Designing a nanobody against a cyanobacterial DUF4926 protein

How does a binder grip a surface that mixes greasy side chains, polar rings and exposed backbone? Hydrophobic groups gain from being covered, while polar groups give up water when buried and need new partners in return. This is the problem posed by a site of strands, a loop and a short stretch of helix on the DUF4926 domain-containing protein from Cyanophyceae.

The target sequence, which may be one domain of the protein, is: MKTPQLLDTIAIVKPISIDRLSLMESEYEFNGTLPVGLVGTIVNIHEHNREIDYLVEFADSDGCEFAIAYLQASEFITLQYELTAA

The starting nanobody is: QWQLVESGGGLVQAGGSLRLSCTASGHILRYLTNGWYRQTAGNEREWVAAILILGRTKYADSVKGRFTISRDNAKNTVYLQMNSLKPEDTAVYYCAAGTRAAPTGEEDYYYWGQGTPVTVSS

All structures and binding outcomes here are computed, and none has been measured. Residues are numbered sequentially along each chain, not by an antibody scheme. Every edit lies in one of the nanobody's binding loops, CDR1, CDR2 or CDR3, and each mutant is made from the best design so far and compared with it.

What happens with Y110T, which replaces a CDR3 tyrosine lying against the target's His46 and His48? The mutant ranks better, and the edit is carried forward. Thr110 keeps the contact with His48 and gives up His46, which suggests that a large ring is more than this spot comfortably holds.

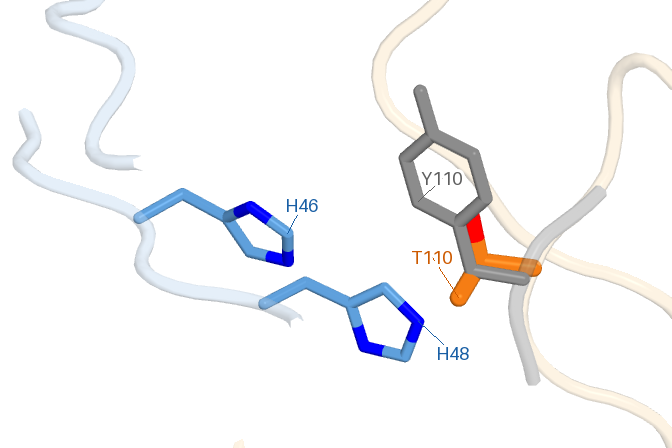
Y110T beside target His46 and His48, with the old side chain gray, the new one orange and the target's residues blue. Only one of the repeated predictions is pictured each time, with dashes for its possible hydrogen bonds; a bond that most other predictions lack is treated as absent in the text.

The binder's Leu32, in CDR1, only grazes target His46 and Tyr70, so what follows when L32G removes its side chain? The design ranks far worse, and leucine stays. No reliable binding pose emerges. The leucine may support the binding loops, and glycine may add unwanted flexibility.

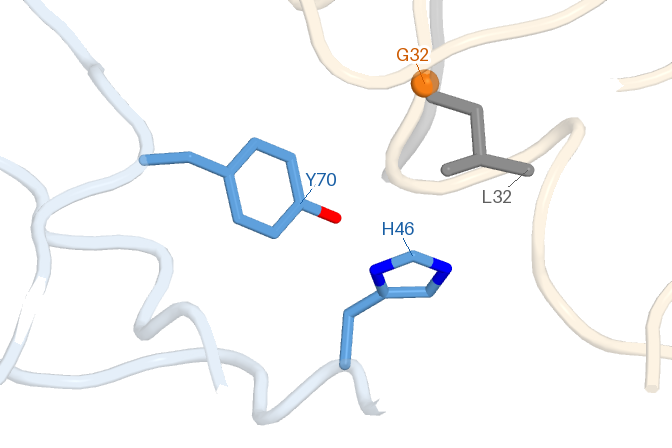
L32G, shown with target His46 and Tyr70.

How does A101S fare, adding a hydroxyl to a CDR3 alanine that rests on target Arg20, Leu21 and Ser22? It is computed to be unfavorable and is dropped. Ser101 hydrogen-bonds to the backbone of Arg20 and still touches Leu21, but no longer packs against Ser22. The new bond may not repay the cost of taking a hydroxyl out of water.

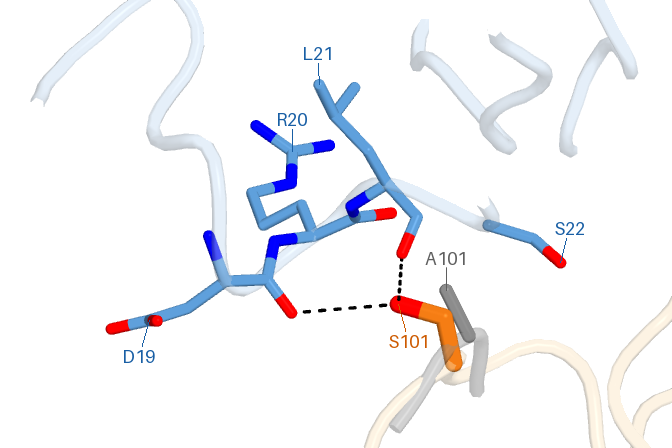
A101S, shown with target Asp19, Arg20, Leu21 and Ser22.

What if L32I swaps the CDR1 leucine at the fringe of target His46 and Tyr70 for its isomer? The mutant ranks lower and is set aside. It cannot be placed on the target with confidence, so there are no contacts to interpret. Taken with the glycine result, this hints that both the bulk and the shape of leucine matter.

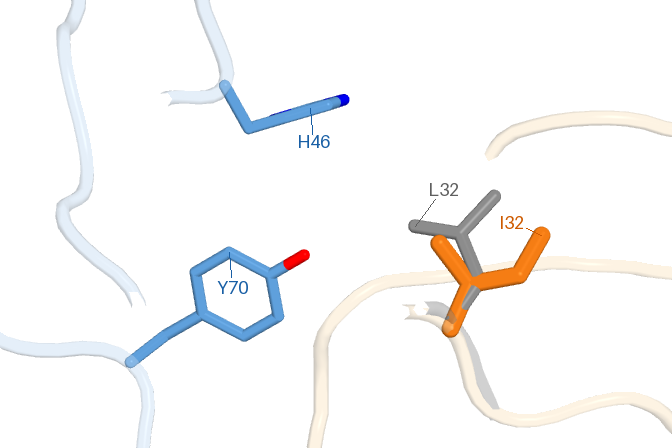
L32I near target His46 and Tyr70.

In CDR2, the binder's Leu52 makes only glancing contact with target Ser22. What does trimming it with L52A do? The modelled interface improves, and Ala52 joins Thr110 in the best design so far. Alanine also just brushes Ser22, and the binder's Ala101 loses its packing on that serine. These contacts do not explain the gain, though a smaller residue might let the loop settle more easily.

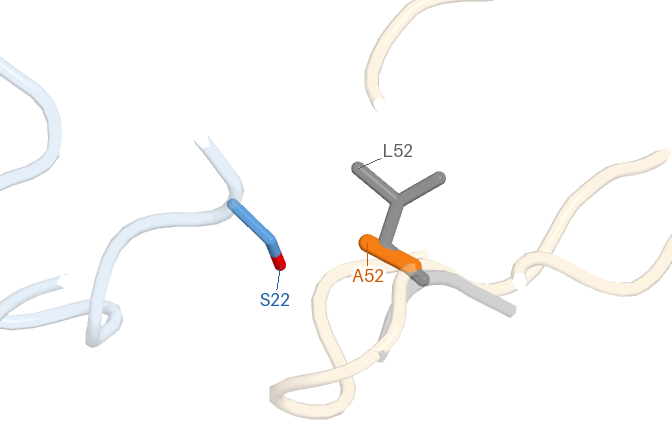
L52A beside target Ser22.

And what if A52G takes away the remaining methyl group near target Ser22? This ranks far lower, so alanine is retained. The faint contact with Ser22 is unchanged, which points to a cause within the binder. Glycine allows many more backbone conformations and may leave CDR2 less well organized.

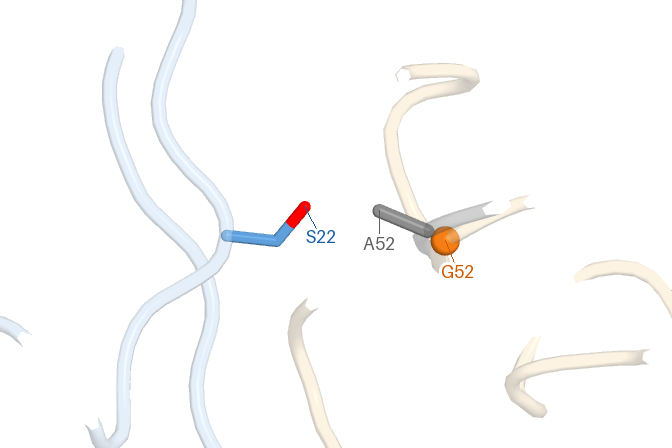
A52G beside target Ser22.

The binder's Tyr111, in CDR3, both leans on target His46 and hydrogen-bonds to it. How does Y111F, which deletes only the hydroxyl, compare? The modelled interface deteriorates sharply, and tyrosine stays. Phe111 lies against His46 and also His48, but cannot make the hydrogen bond. That polar link is probably worth much more than the added ring contact.

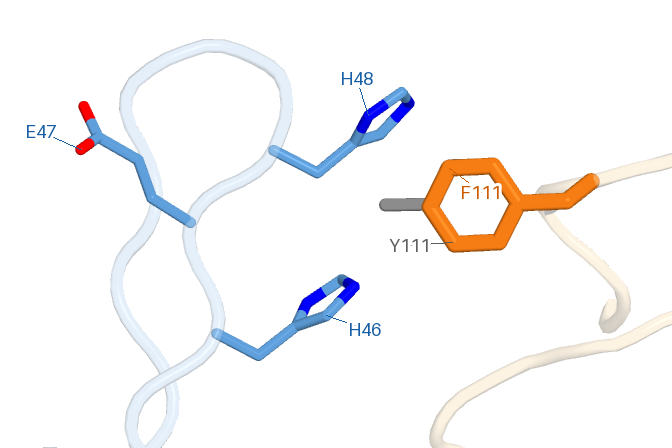
Y111F, shown with target His46, Glu47 and His48.

What comes of A101Y, which puts an aromatic ring where the CDR3 alanine meets target Arg20 and Leu21? It is computed to be strongly unfavorable and is not kept. Tyr101 touches Leu21 and Ser22 but loses Arg20. Since serine also ranks below alanine, this position seems to suit a side chain that is both small and nonpolar.

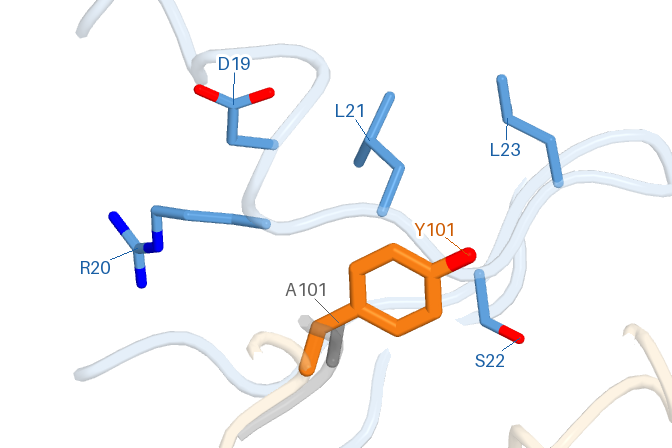
A101Y along the target stretch from Asp19 to Leu23.

The binder's Thr99, in CDR3, sits against target His46 and Tyr70. What happens when T99W offers these rings an aromatic partner? The mutant ranks far worse and is discarded. Trp99 touches the same residues, and binder Arg56 gains contact with target Glu25. However, binder Ala101 leaves target Arg20, binder Thr110 leaves target His48, and binder Tyr111 loses its hydrogen bond to His46. The bulky indole probably pushes the rest of CDR3 out of position.

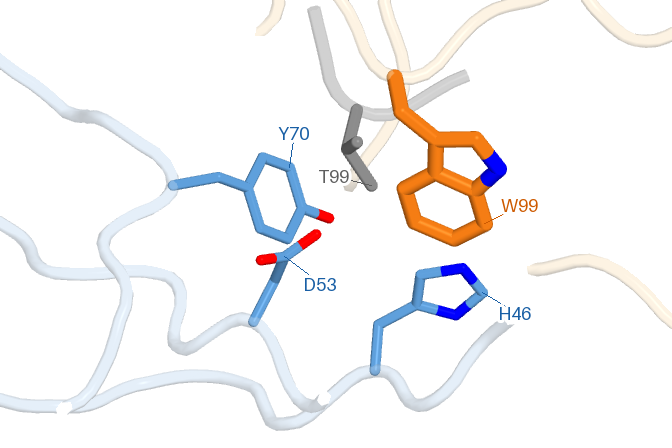
T99W, shown with target His46, Asp53 and Tyr70.

In CDR2, Leu54 nestles among target Ser22, Leu23, Met24, Glu65, Ala67 and Ile68, with its backbone hydrogen-bonded to Ser22. How does the smaller, more polar residue of L54T do here? It ranks worse, and leucine remains. Thr54 hydrogen-bonds to Ser22 and the backbone of Leu23 but no longer reaches Glu65, Ala67 or Ile68. Elsewhere, binder Tyr111 gains a hydrogen bond to target His48, and binder Ala101 shifts from target Arg20 to Ser22. The lost hydrophobic packing appears to outweigh the new bonds.

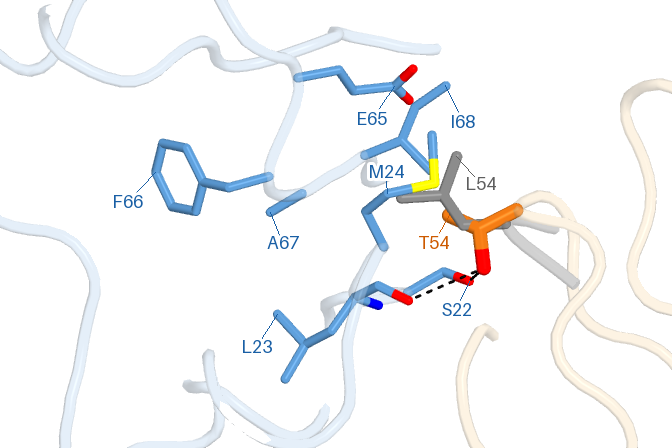
L54T among target Ser22 to Met24 and Glu65 to Ile68.

Next door, the binder's Ile53 covers target Ile68 and Tyr70 and bonds to Ser22 through its backbone. What does I53T do? The design ranks much lower, so the edit is left behind. The model finds no dependable pose. Threonine keeps the branched shape but is shorter and polar, so it plausibly makes a poor cover for this hydrophobic patch.

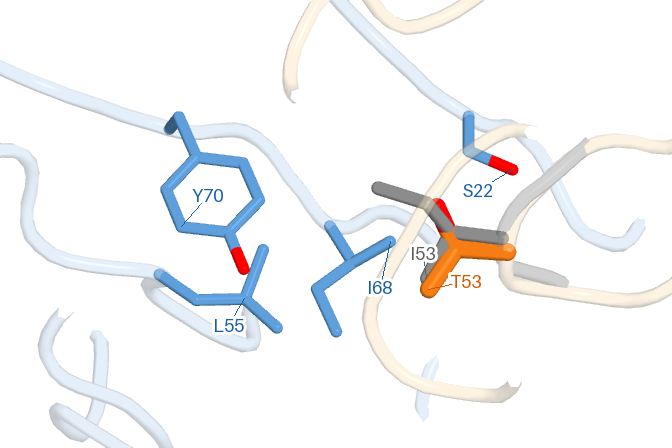
I53T, shown with target Ser22, Leu55, Ile68 and Tyr70.

What is the effect of T99R, which brings a positive charge to the CDR3 position against target His46 and Tyr70? It is computed to be highly unfavorable, and threonine stays. Arg99 keeps both contacts and forms a salt bridge with target Asp53, while binder Ala101 and Tyr111 gain contacts with target Ser22 and His48, respectively. The contacts alone do not account for the result. Confining a long, charged side chain here may cost more than a salt bridge returns.

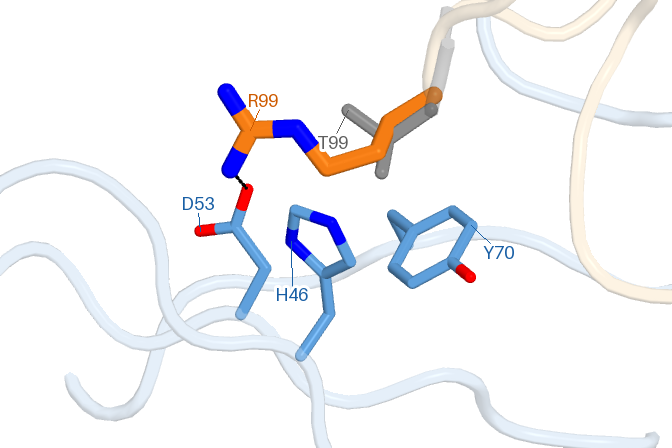
T99R near target His46, Asp53 and Tyr70.

How does A52F turn out, placing a ring at the CDR2 position that scarcely reaches target Ser22? The mutant ranks far worse and is not carried forward. Phe52 is no more engaged with Ser22 than alanine is, although binder Ala101 picks up that serine and binder Tyr111 bonds to target His48. With leucine, glycine and phenylalanine all below alanine, the likely need is a residue that restrains the backbone without crowding the loop.

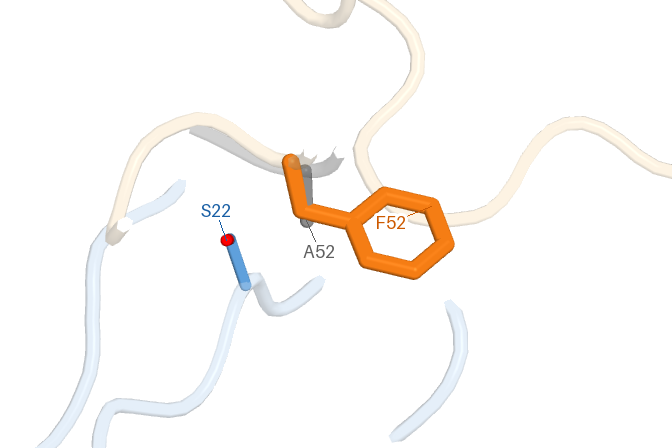
A52F beside target Ser22.

Valine has nearly the shape of threonine, with a methyl in place of the hydroxyl. What does T99V do where CDR3 meets target His46 and Tyr70? The modelled interface deteriorates, and Thr99 is kept. Val99 touches the same residues, so the contacts offer no explanation. Compact size may be why it suffers less than tryptophan or arginine, while the hydroxyl may suit the polar groups nearby or help shape the loop.

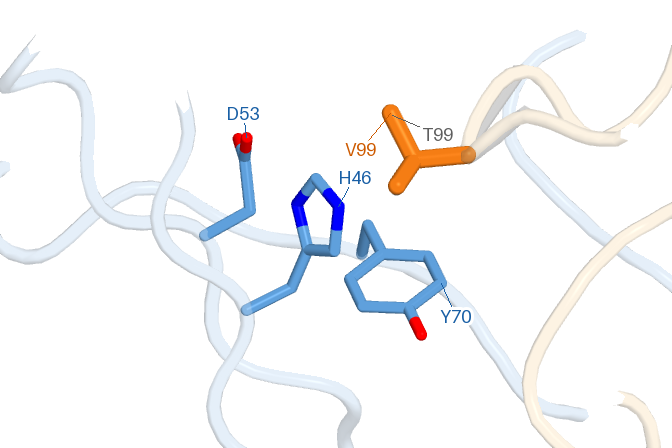
T99V, shown with target His46, Asp53 and Tyr70.

What about I53Y, which sets an aromatic side chain where the CDR2 isoleucine lies on target Ile68 and Tyr70? It ranks far lower, and isoleucine stays. As with threonine, no trustworthy pose results. A smaller and a larger replacement both fare badly, which suggests a close fit for a medium-sized aliphatic group.

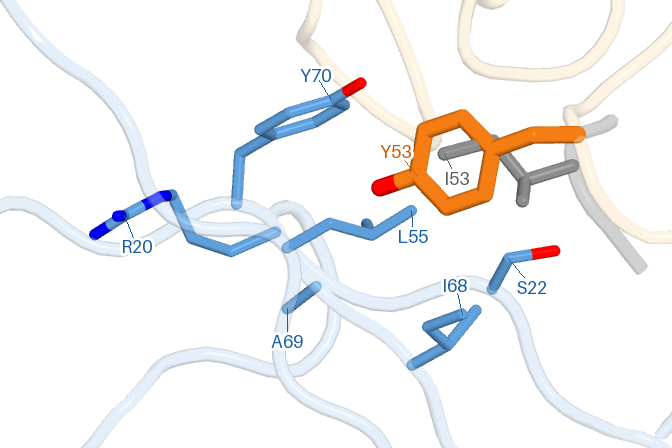
I53Y with nearby target residues, including Ser22, Leu55, Ile68 and Tyr70.

The binder's Thr110 rests against target His48, so how does T110S, which removes its methyl, compare? The ranking is essentially unchanged, and the best design so far keeps threonine. Ser110 still touches His48, and binder Tyr111 gains packing and a hydrogen bond with that histidine. Either small hydroxyl residue seems adequate at this CDR3 position.

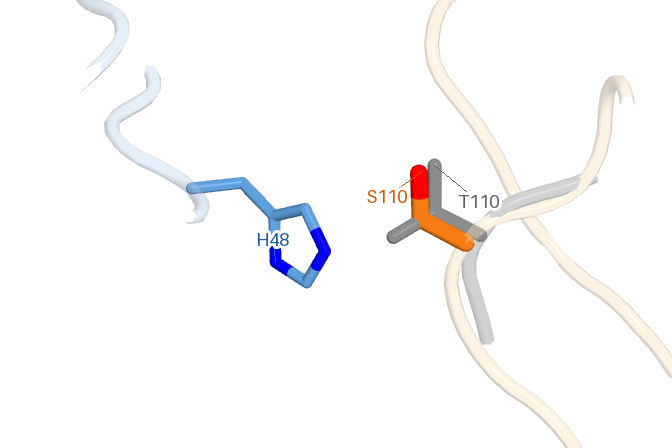
T110S beside target His48.

In CDR3, Ala102 hardly meets target Asp19. What happens when A102N gives it an amide? The mutant ranks higher and becomes the best design so far. Asn102 hydrogen-bonds to the backbone of target Asp19 and Leu21. The gain probably comes from reaching available backbone groups without sacrificing existing packing.

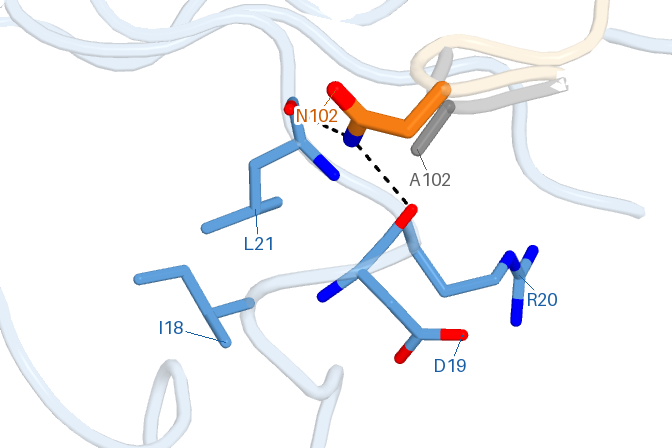
A102N, shown with target Ile18, Asp19, Arg20 and Leu21.

How does the same amide fare in L54N, replacing the CDR2 leucine that spans from the target's Ser22 to Met24 loop across to Glu65, Ala67 and Ile68? The edit is computed to be unfavorable and is dropped. Asn54 touches Ser22 and Met24 and bonds to the backbone of Leu23, but loses the far side of that span. Binder Arg56 also comes off target Ser26, while binder Tyr111 gains contact with target His48. As with threonine, a polar bond seems a poor trade for hydrophobic coverage.

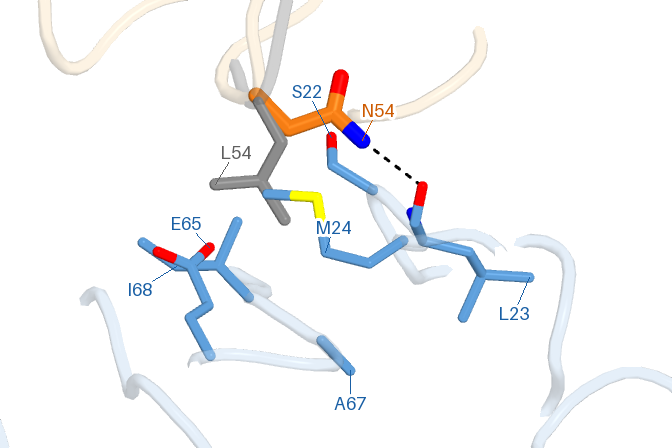
L54N among target Ser22, Leu23, Met24, Glu65, Ala67 and Ile68.

What if L54I changes only the branching of that leucine, between the target's Met24 and Ile68? The mutant ranks about the same, so leucine is left in place. Ile54 reproduces all of its packing and the backbone hydrogen bond to target Ser22. Hydrophobic character and sufficient size appear to matter here more than exact shape.

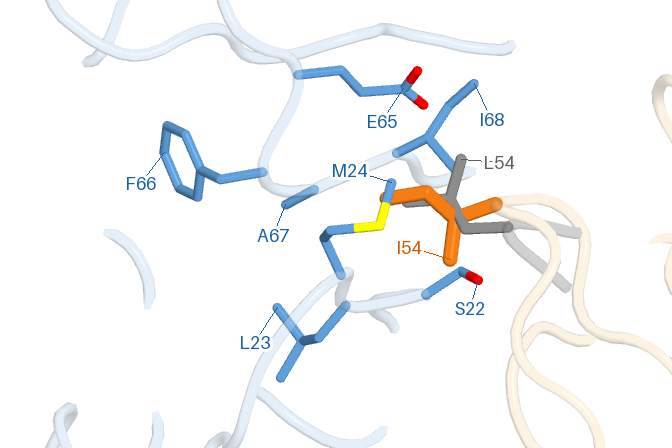
L54I among target Ser22 to Met24 and Glu65 to Ile68.

The best design overall carries Y110T + L52A + A102N. It ranks far better than the starting nanobody, and its interface is predicted with moderate confidence.

Its sequence is: QWQLVESGGGLVQAGGSLRLSCTASGHILRYLTNGWYRQTAGNEREWVAAIAILGRTKYADSVKGRFTISRDNAKNTVYLQMNSLKPEDTAVYYCAAGTRANPTGEEDYTYWGQGTPVTVSS

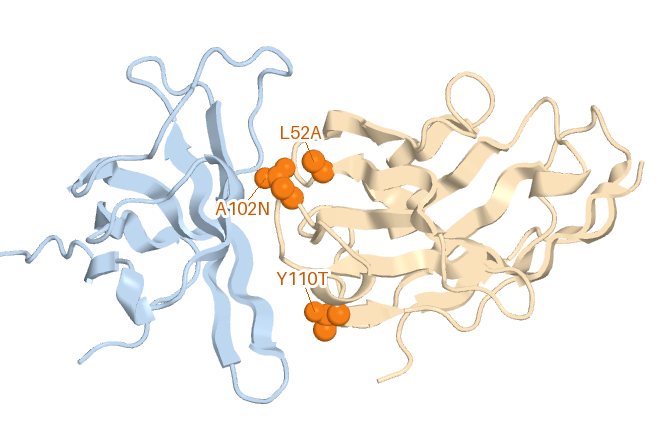
The whole final complex, with the target pale blue, the binder pale orange and the side chains that differ from the start as orange spheres.

What, then, does this target want from a binder? The predictions favor an aliphatic center in CDR2, with isoleucine at 53 over target Ile68 and Tyr70, and leucine or isoleucine at 54 linking the target's Ser22 to Met24 loop with Ala67 and Ile68. Around the target's His46 and His48, they favor threonine at binder position 99, a tyrosine at 111 that hydrogen-bonds to His46, and a small threonine or serine at 110. Along target Asp19 to Leu21, they favor alanine at 101 for close packing and asparagine at 102 for bonds to the backbone.

Positions with little target contact matter too, with leucine preferred at binder position 32 and alanine at 52, probably for loop shape. The modelled interface also includes binder Tyr31 on target Asn44 and Leu55, and binder Arg56 bonded to the backbone of target Glu25 and Ser26, though no mutant tests either.

The predictions argue against glycine at 32 or 52, bulky side chains at 52, 53, 99 or 101, polar replacements at 53 or 54, and removal of the hydroxyl at 111. A new hydrogen bond or salt bridge is not enough by itself, and is most likely to be favored when the side chain fits the space and leaves the surrounding packing intact.